The starting design is a 94-residue minibinder that lays a strand alongside a strand of its target, an ArsR family transcriptional regulator from Actinomycetes. All structures and outcomes here are computed, with no experiment to confirm them.

Target: MDRIDHRILRELQRDARMTNSELADRVGLTASPCLRRVRDLEEKGVIRGYRALLNHAYLNCEFQAYVTVVMGREDRANVERFEHQVSELSEVIEAHRLFGDPDYLLRVAVSDMKTYERFYSGVLCALPGVVQVTSHLVMKEVKPDEGIPVGERR

Starting binder: SVLERFLDDPAVAAALKDYAKVNGLESLSPEEVVKAASNATVDKDDPEKVKALMDALTAMYKFIMSLSDDEKDELEATGVPATLEFTFNVRPSN

Predicted structure:
């Protein structure tokens, strides 16, 4: 991946809806070689896809919590069921299995505290193998997701 | 002060009073009750304590989220916890 590819990635992270001609102009290429580089980045999986960035405030999803989950010992089958069930929950917008304790970190987005309580107690606490669930409520968004920094490392 | 407004908010004050009663914390100051509620652990099978905790968290969350960022920082600087964190014990540890 060269300097031009990095510029393509930076431009597309800022505005993926620009035309190929606009992108080519910004990165110093003509349209055909620009399109080929974009297609190559997509094919290689460097560009995984495109999606709109949504404002939670307009979509009845203002309430966010980070959720840590502790699982019981000897729970391999429960781990597989837990992970599968979590992957199916639209309220869970991110989920990671962690080294050590706690076992999982989830990010949950719902409309309000009352909806969260129902989801928390009725869905999360009922997941297989769960021993303890801790909610950390989001008070303030200090930095939104601004994408991956693109460029040479030091 | 933002702390006085927080503790004097009718919904917050009522919910903290109920939380304190349910948990046997009536001897504590309002600030100490806030600290207990904002980092509580509760058994999910104790519905009275769960309700009192959720009511307190809801009232506090609603008030805090109505604040500007500067007001949130002022409240946090008082040393009275404004972080809302709670834990449900779902089943005994092995």
């Amino acid at each position: 991946m060269d300097r031009i590819d990095h510029r393509i990635l930076r431009e597309l992270q800022r505005d993926a809806r620009m035309t190929n001609s606009e992108l080519a102009d910004r990165v110093g290429l003509t349209a055909s070689p620009c399109l080929r580089r974009v297609r190559d980045l997509e094919e290689k999986g460097v560009i995984r896809g495109y999606r709109a960035l949504l404002n939670h405030a307009y979509l009845n999803c203002e309430f966010q919590a980070y959720v840590t989950v502790v699982m019981g010992r000897e729970d391999r089958a429960n781990v597989e069921r837990f992970e599968h069930q979590v992957s199916e929950l639209s309220e869970v917008i991110e989920a990671h299995r962690l080294f050590g304790d706690p076992d999982y970190l989830l990010r949950v987005a719902v409309s309000d505290m009352k909806t969260y309580e129902r989801f928390y107690s009725g869905v999360l606490c009922a997941l297989p193998g769960v021993v303890q669930v801790t909610s950390h409520l989001v008070m303030k968004e200090v930095k939104p997701d601004e994408g991956i920094p693109v460029g040479e490392r030091r | 002060s933002v702390l006085e407004r927080f503790l004097d908010d009718p919904a917050v004050a009522a919910a903290l009073k109920d939380y304190a009663k349910v948990n046997g914390l009536e001897s504590l100051s309002p600030e100490e009750v806030v600290k207990a509620a904002s980092n509580a652990t509760v058994d999910k099978d104790d519905p009275e304590k769960v309700k009192a905790l959720m009511d307190a968290l809801t009232a506090m969350y609603k008030f805090i989220m109505s604040l500007s960022d500067d007001e949130k920082d002022e409240l946090e600087a008082t040393g009275v916890p404004a972080t809302l964190e709670f834990t449900f014990n779902v089943r005994p540890s092995n």

Binder Leu84, Phe86, Phe88 and Val90 form backbone hydrogen bonds with target Leu137, Ser135, Val133 and Val131, respectively. The two phenylalanines also reach a target helix, while the binder's helices rest against target Phe63, Met113, Glu117, Met139 and Lys140. Every mutation is in the binder, and each mutant is made from and compared with the baseline, the best design so far.

## Mutant 1

If we introduce Val33→Arg/Ile64→Val, should we expect the binder to improve? Both are helix residues without steady target contacts.

Prediction: No, expect no meaningful change. Val64 touches target Met139, but binder Tyr61 and Arg91 each lose some packing, perhaps offsetting it. Arg33 makes no lasting contact. The baseline stays.

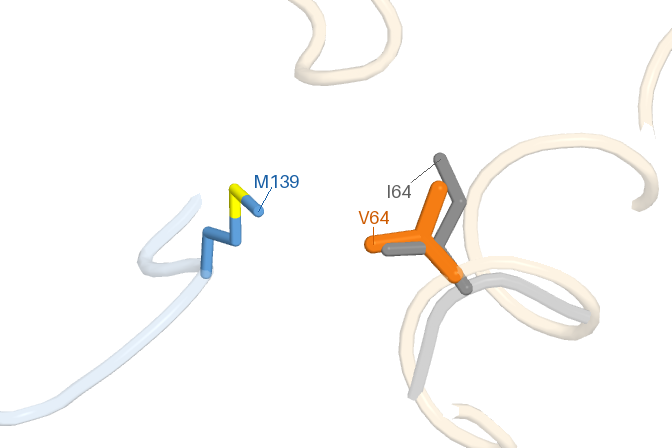
Ile64→Val beside target Met139, with the old side chain gray, the new one orange and target residues blue. Only one of the repeated predictions is pictured each time, with dashes for its possible hydrogen bonds; the text follows the consensus of the predictions, so the two can differ.

## Mutant 2

What binding outcome should we expect from Pro81→Val/Thr83→Ser? These loop residues precede the pairing strand, and neither holds the target.

Prediction: Likely improved, giving a new baseline. Neither replacement engages the target, but binder Asp73 gains a salt bridge with target Lys140. Removing a rigid proline may let the neighboring helix settle differently, though either mutation could be responsible.

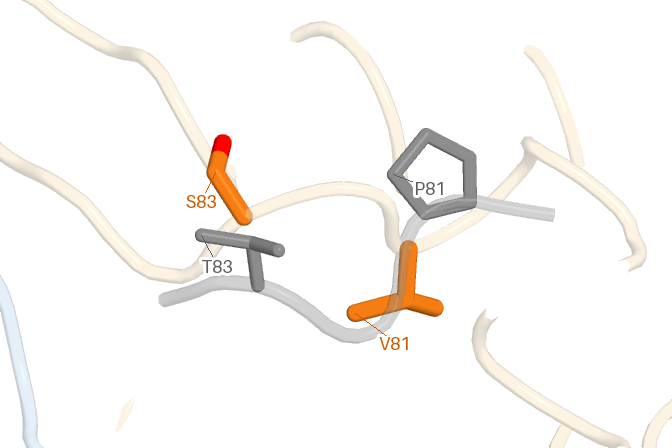
Pro81→Val/Thr83→Ser, with no target residue close enough to draw.

## Mutant 3

Does Leu25→Glu/Ala82→Thr improve binding? Both positions lie in loops, with no stable hold on the target.

Prediction: Yes, and both mutations carry forward. The new side chains also lack steady contacts, while binder Arg91 gains a hydrogen bond to the backbone of target Leu127. The contacts do not reveal how these mutations help.

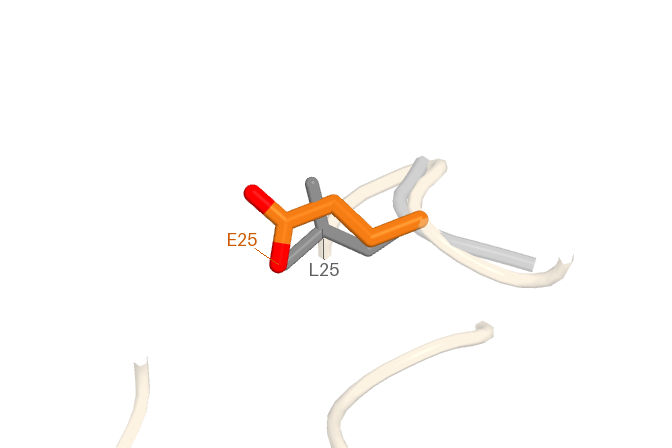
Leu25→Glu, with no target residue near enough to show.

## Mutant 4

Should we expect an improvement from Met65→Ile/Leu84→Asn? Helical Met65 rests on target Met139, and Leu84 lies against target Leu137, pairing with its backbone.

Prediction: No, expect a steep decline. The binder can no longer be placed reliably, and the baseline stands. Polar asparagine probably suits a hydrophobic neighbor poorly, and branched isoleucine may lack methionine's reach, but their effects cannot be separated.

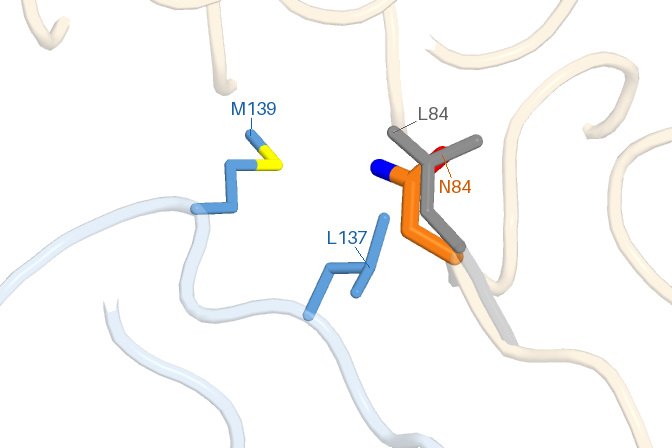
Leu84→Asn with target Leu137 and Met139.

## Mutant 5

How should Leu57→Met compare with the baseline? This helix residue only grazes target Met113.

Prediction: Likely improved, so we keep it. Methionine also just brushes Met113, but binder Tyr61 now reaches target Leu137 and binder Phe86 reaches Met113, while binder Asn94 leaves target Arg73. The flexible side chain may help its neighbors nestle closer.

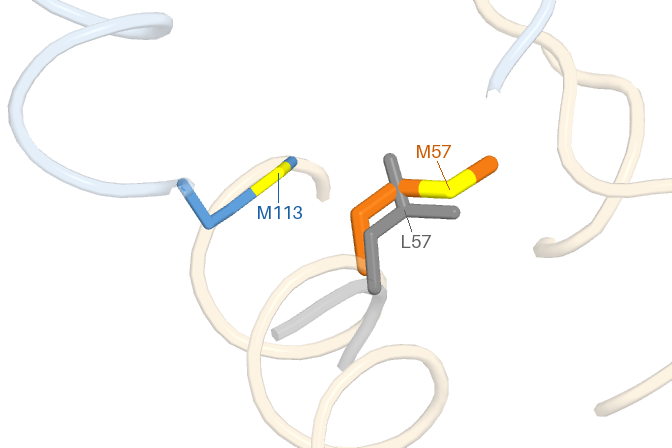
Leu57→Met beside target Met113.

## Mutant 6

Does Asp69→Val/Lys72→Tyr improve binding? Within one helix, Asp69 skims target Lys140, while Lys72 lies against target Met139 and hydrogen-bonds to its backbone.

Prediction: No, it makes binding much worse, and we discard it. Tyr72 keeps the packing but loses the hydrogen bond, Val69 has no steady partner, and binder Tyr61 leaves target Leu137. Losing that bond, or the negative charge near Lys140, could account for the decline.

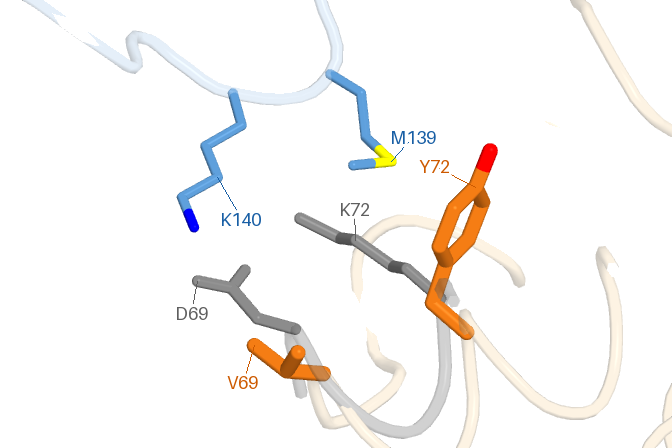
Asp69→Val/Lys72→Tyr with target Met139 and Lys140.

## Mutant 7

If we introduce Phe86→Leu/Thr87→Tyr, should the binder improve? Mid-strand, Phe86 sits among target Met113, Tyr116, Tyr120, Ser135 and Leu137. Thr87 touches target Gln132 and hydrogen-bonds to target Thr134.

Prediction: No, expect a large decline. No dependable binding arrangement emerges, so the baseline remains. Leucine may underfill the aromatic ring's space, and tyrosine may be too bulky to reproduce threonine's close polar contact.

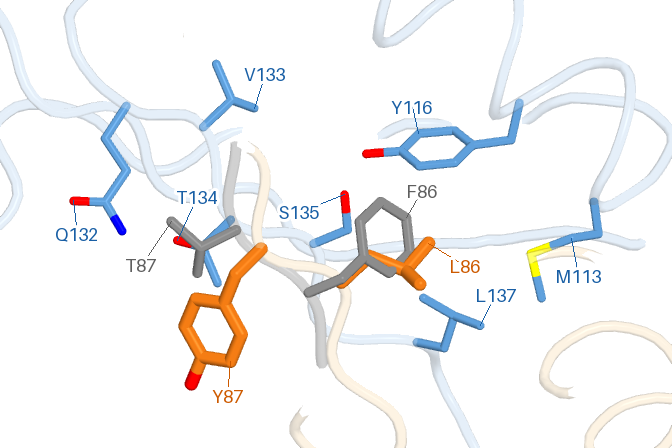
Phe86→Leu/Thr87→Tyr among target Met113, Tyr116, Gln132, Val133, Thr134, Ser135 and Leu137.

## Mutant 8

What should we expect of Glu85→Met/Phe86→Ile? Glu85 touches and hydrogen-bonds to target His136, while Phe86 occupies the pocket around target Tyr116 and Tyr120.

Prediction: Likely impaired, so neither is kept. Met85 touches His136 without the hydrogen bond. Ile86 retains strand pairing and gains a backbone hydrogen bond to Tyr120, but loses the ring's packing. Either loss could matter.

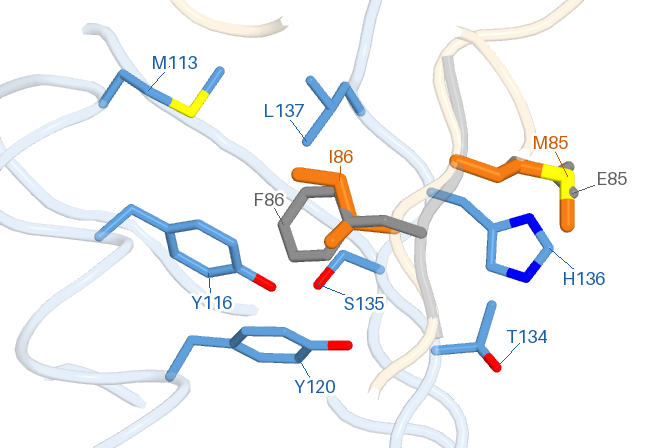
Glu85→Met/Phe86→Ile with target Met113, Tyr116, Tyr120, Thr134, Ser135, His136 and Leu137.

## Mutant 9

Does Leu84→Val improve binding? Leu84 meets target Leu137 through both its backbone and its side chain.

Prediction: No, it makes binding worse, and leucine stays. Valine preserves both kinds of contact, so the cause is not obvious. Its shorter side chain may cover Leu137 less fully.

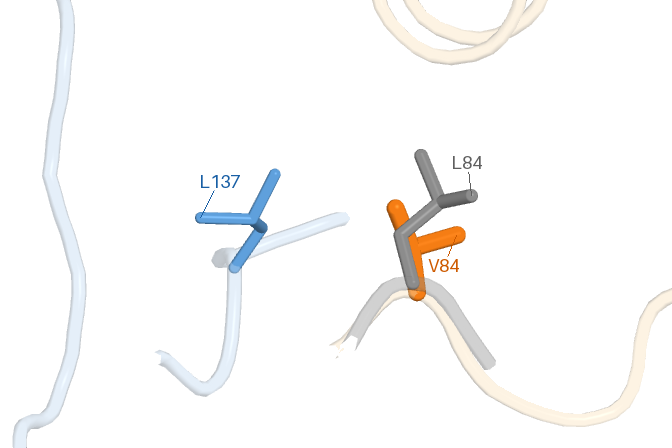
Leu84→Val beside target Leu137.

## Mutant 10

Should Val90→Pro/Arg91→His improve the binder? Just past the strand, both residues touch target Val131 and pair with its backbone. Val90 also contacts target Cys125 and Val130, and Arg91 hydrogen-bonds to the Val130 backbone.

Prediction: No, expect a severe decline, leaving the baseline unchanged. Pro90 only brushes Val131, and His91 has no steady contact. Proline lacks a backbone NH and plausibly breaks the pairing, though histidine may contribute.

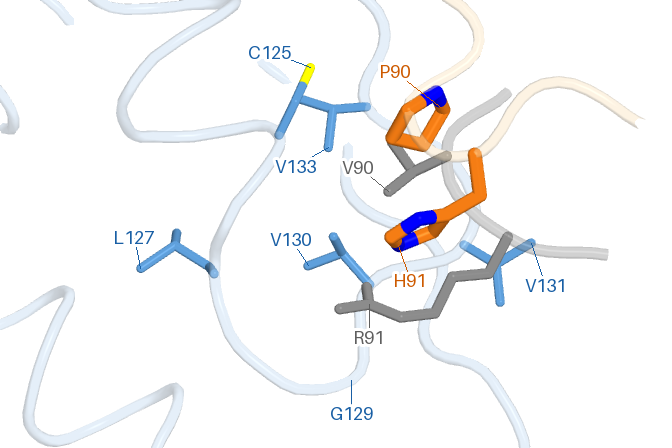
Val90→Pro/Arg91→His near target Cys125, Leu127, Gly129, Val130, Val131 and Val133.

## Mutant 11

What is the expected outcome of Glu85→Tyr/Arg91→Leu? Glu85 hydrogen-bonds to target His136, and Arg91 to the backbone of target Val130 and Val131.

Prediction: Likely much impaired, so we set it aside. Tyr85 still touches His136 and Leu91 grazes Val131, but those hydrogen bonds disappear. Weakening both ends of the paired segment together may explain the drop.

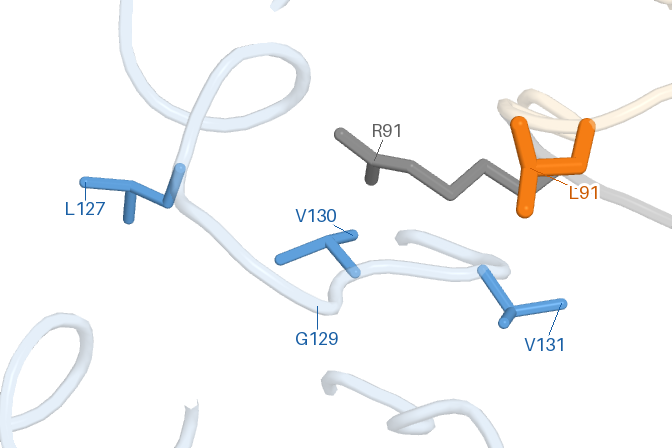
Arg91→Leu near target Leu127, Gly129, Val130 and Val131.

## Mutant 12

Does Lys62→Asp/Phe88→Trp improve binding? Helical Lys62 has no steady target partner. Phe88 rests on target Tyr120 and Cys125, and its backbone hydrogen-bonds to Tyr120 and target Val133.

Prediction: Yes, and this becomes the baseline. Trp88 keeps those contacts and adds target Ser121, while Asp62 stays unengaged. Binder Tyr61 and Ile64 gain packing, and binder Lys44 loses some. The larger ring probably covers the target helix better, although Asp62 could contribute indirectly.

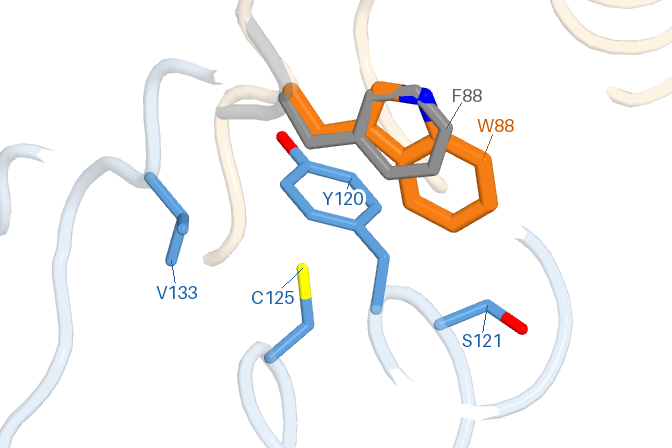
Phe88→Trp with target Tyr120, Ser121, Cys125 and Val133.

## Mutant 13

If we introduce Phe86→Ile/Asn94→Gln, should we expect improvement? Phe86 lies among target Met113, Tyr116, Tyr120 and Leu137, while terminal Asn94 has no lasting contact.

Prediction: No, expect a decline, and the baseline holds. Ile86 again stays paired but loses the packing, and Gln94 merely skims target Gly72 and Arg73. Every mutant lacking Phe86 fares worse, suggesting that the ring matters, though none changes it alone.

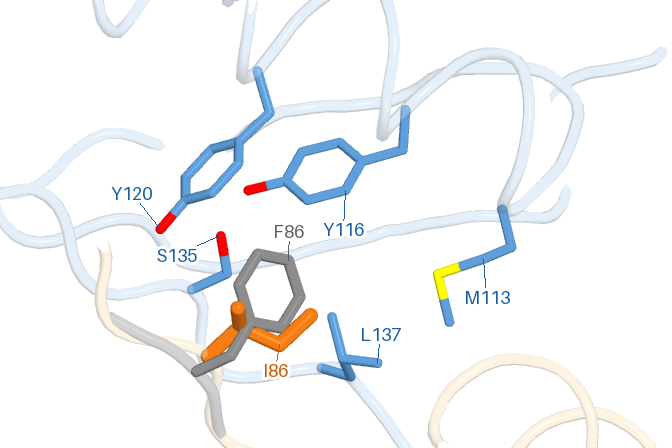
Phe86→Ile among target Met113, Tyr116, Tyr120, Ser135 and Leu137.

## Mutant 14

How should Glu76→Asp/Thr87→Ser fare against the baseline? Helical Glu76 lightly touches target Met139. Thr87 contacts target Gln132 and Thr134, hydrogen-bonding to the latter.

Prediction: Likely impaired, so both are dropped. Asp76 loses its light contact, while Ser87 keeps threonine's partners. The contacts explain little, but serine's weaker preference for strands may count.

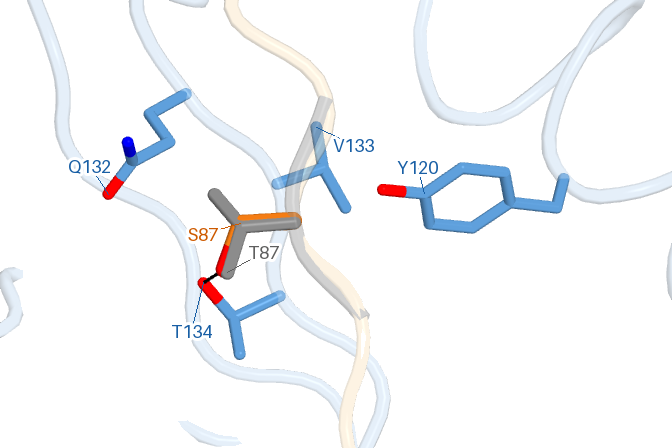
Thr87→Ser with target Tyr120, Gln132, Val133 and Thr134.

## Mutant 15

Does Arg91→Glu improve binding? Arg91 touches target Val130 and Val131 and hydrogen-bonds to the backbone of each.

Prediction: No, it is roughly neutral, and arginine stays. Glu91 retains only the packing against Val131. The positive charge and these bonds therefore seem dispensable, which points toward the accompanying mutations, or the particular replacements at 91, in mutants 10 and 11.

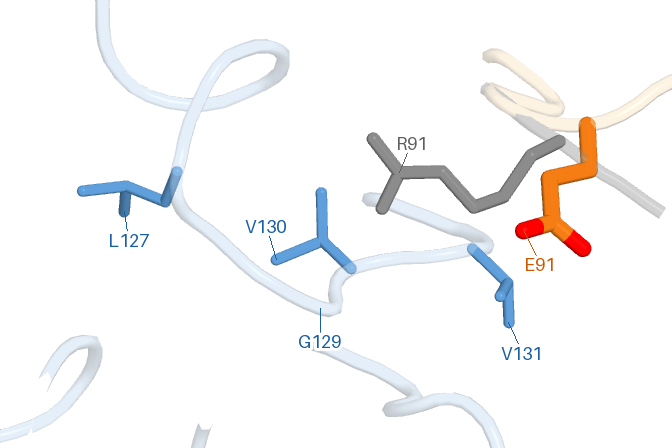
Arg91→Glu near target Leu127, Gly129, Val130 and Val131.

## What does this target want?

The best design is mutant 12, carrying Leu25→Glu/Leu57→Met/Lys62→Asp/Pro81→Val/Ala82→Thr/Thr83→Ser/Phe88→Trp. It is predicted to bind far better than the start, with a confidently modelled interface.

Final binder: SVLERFLDDPAVAAALKDYAKVNGEESLSPEEVVKAASNATVDKDDPEKVKALMDAMTAMYDFIMSLSDDEKDELEATGVVTSLEFTWNVRPSN

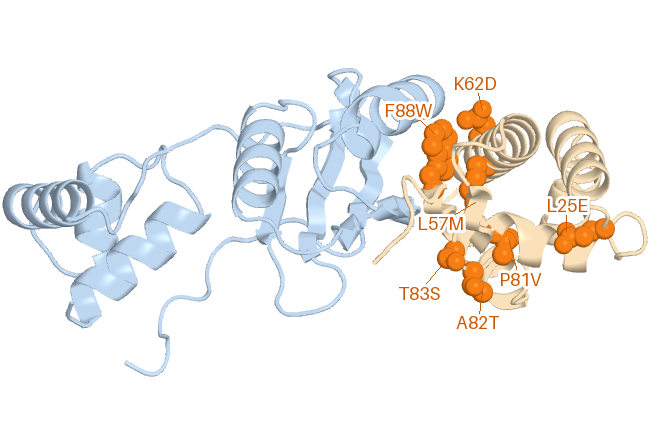
The final complex, with the target pale blue, the binder pale orange and side chains that differ from the start as orange spheres.

The predictions favor a binder strand paired with target residues 131 to 137. On one face, they favor leucine at binder position 84, phenylalanine at 86, a large aromatic such as tryptophan at 88, and valine at 90. On the other, Glu85 and Thr87 supply hydrogen bonds to target His136 and Thr134, and binder position 91 tolerates either charge.

In the helices, the favored design sets binder Met57 near target Met113, Tyr61 against target Phe63, Met113 and Leu137, Met65 and Lys72 against target Met139, and acidic Asp73 beside target Lys140. Loop changes without direct contacts can also help.

The predictions argue against shortening Leu84. With less certainty, since these mutations come in pairs, they also discourage losing the ring at 86, placing proline at 90, and replacing the polar side chains at 69, 72, 85 and 87 with hydrophobic or aromatic ones.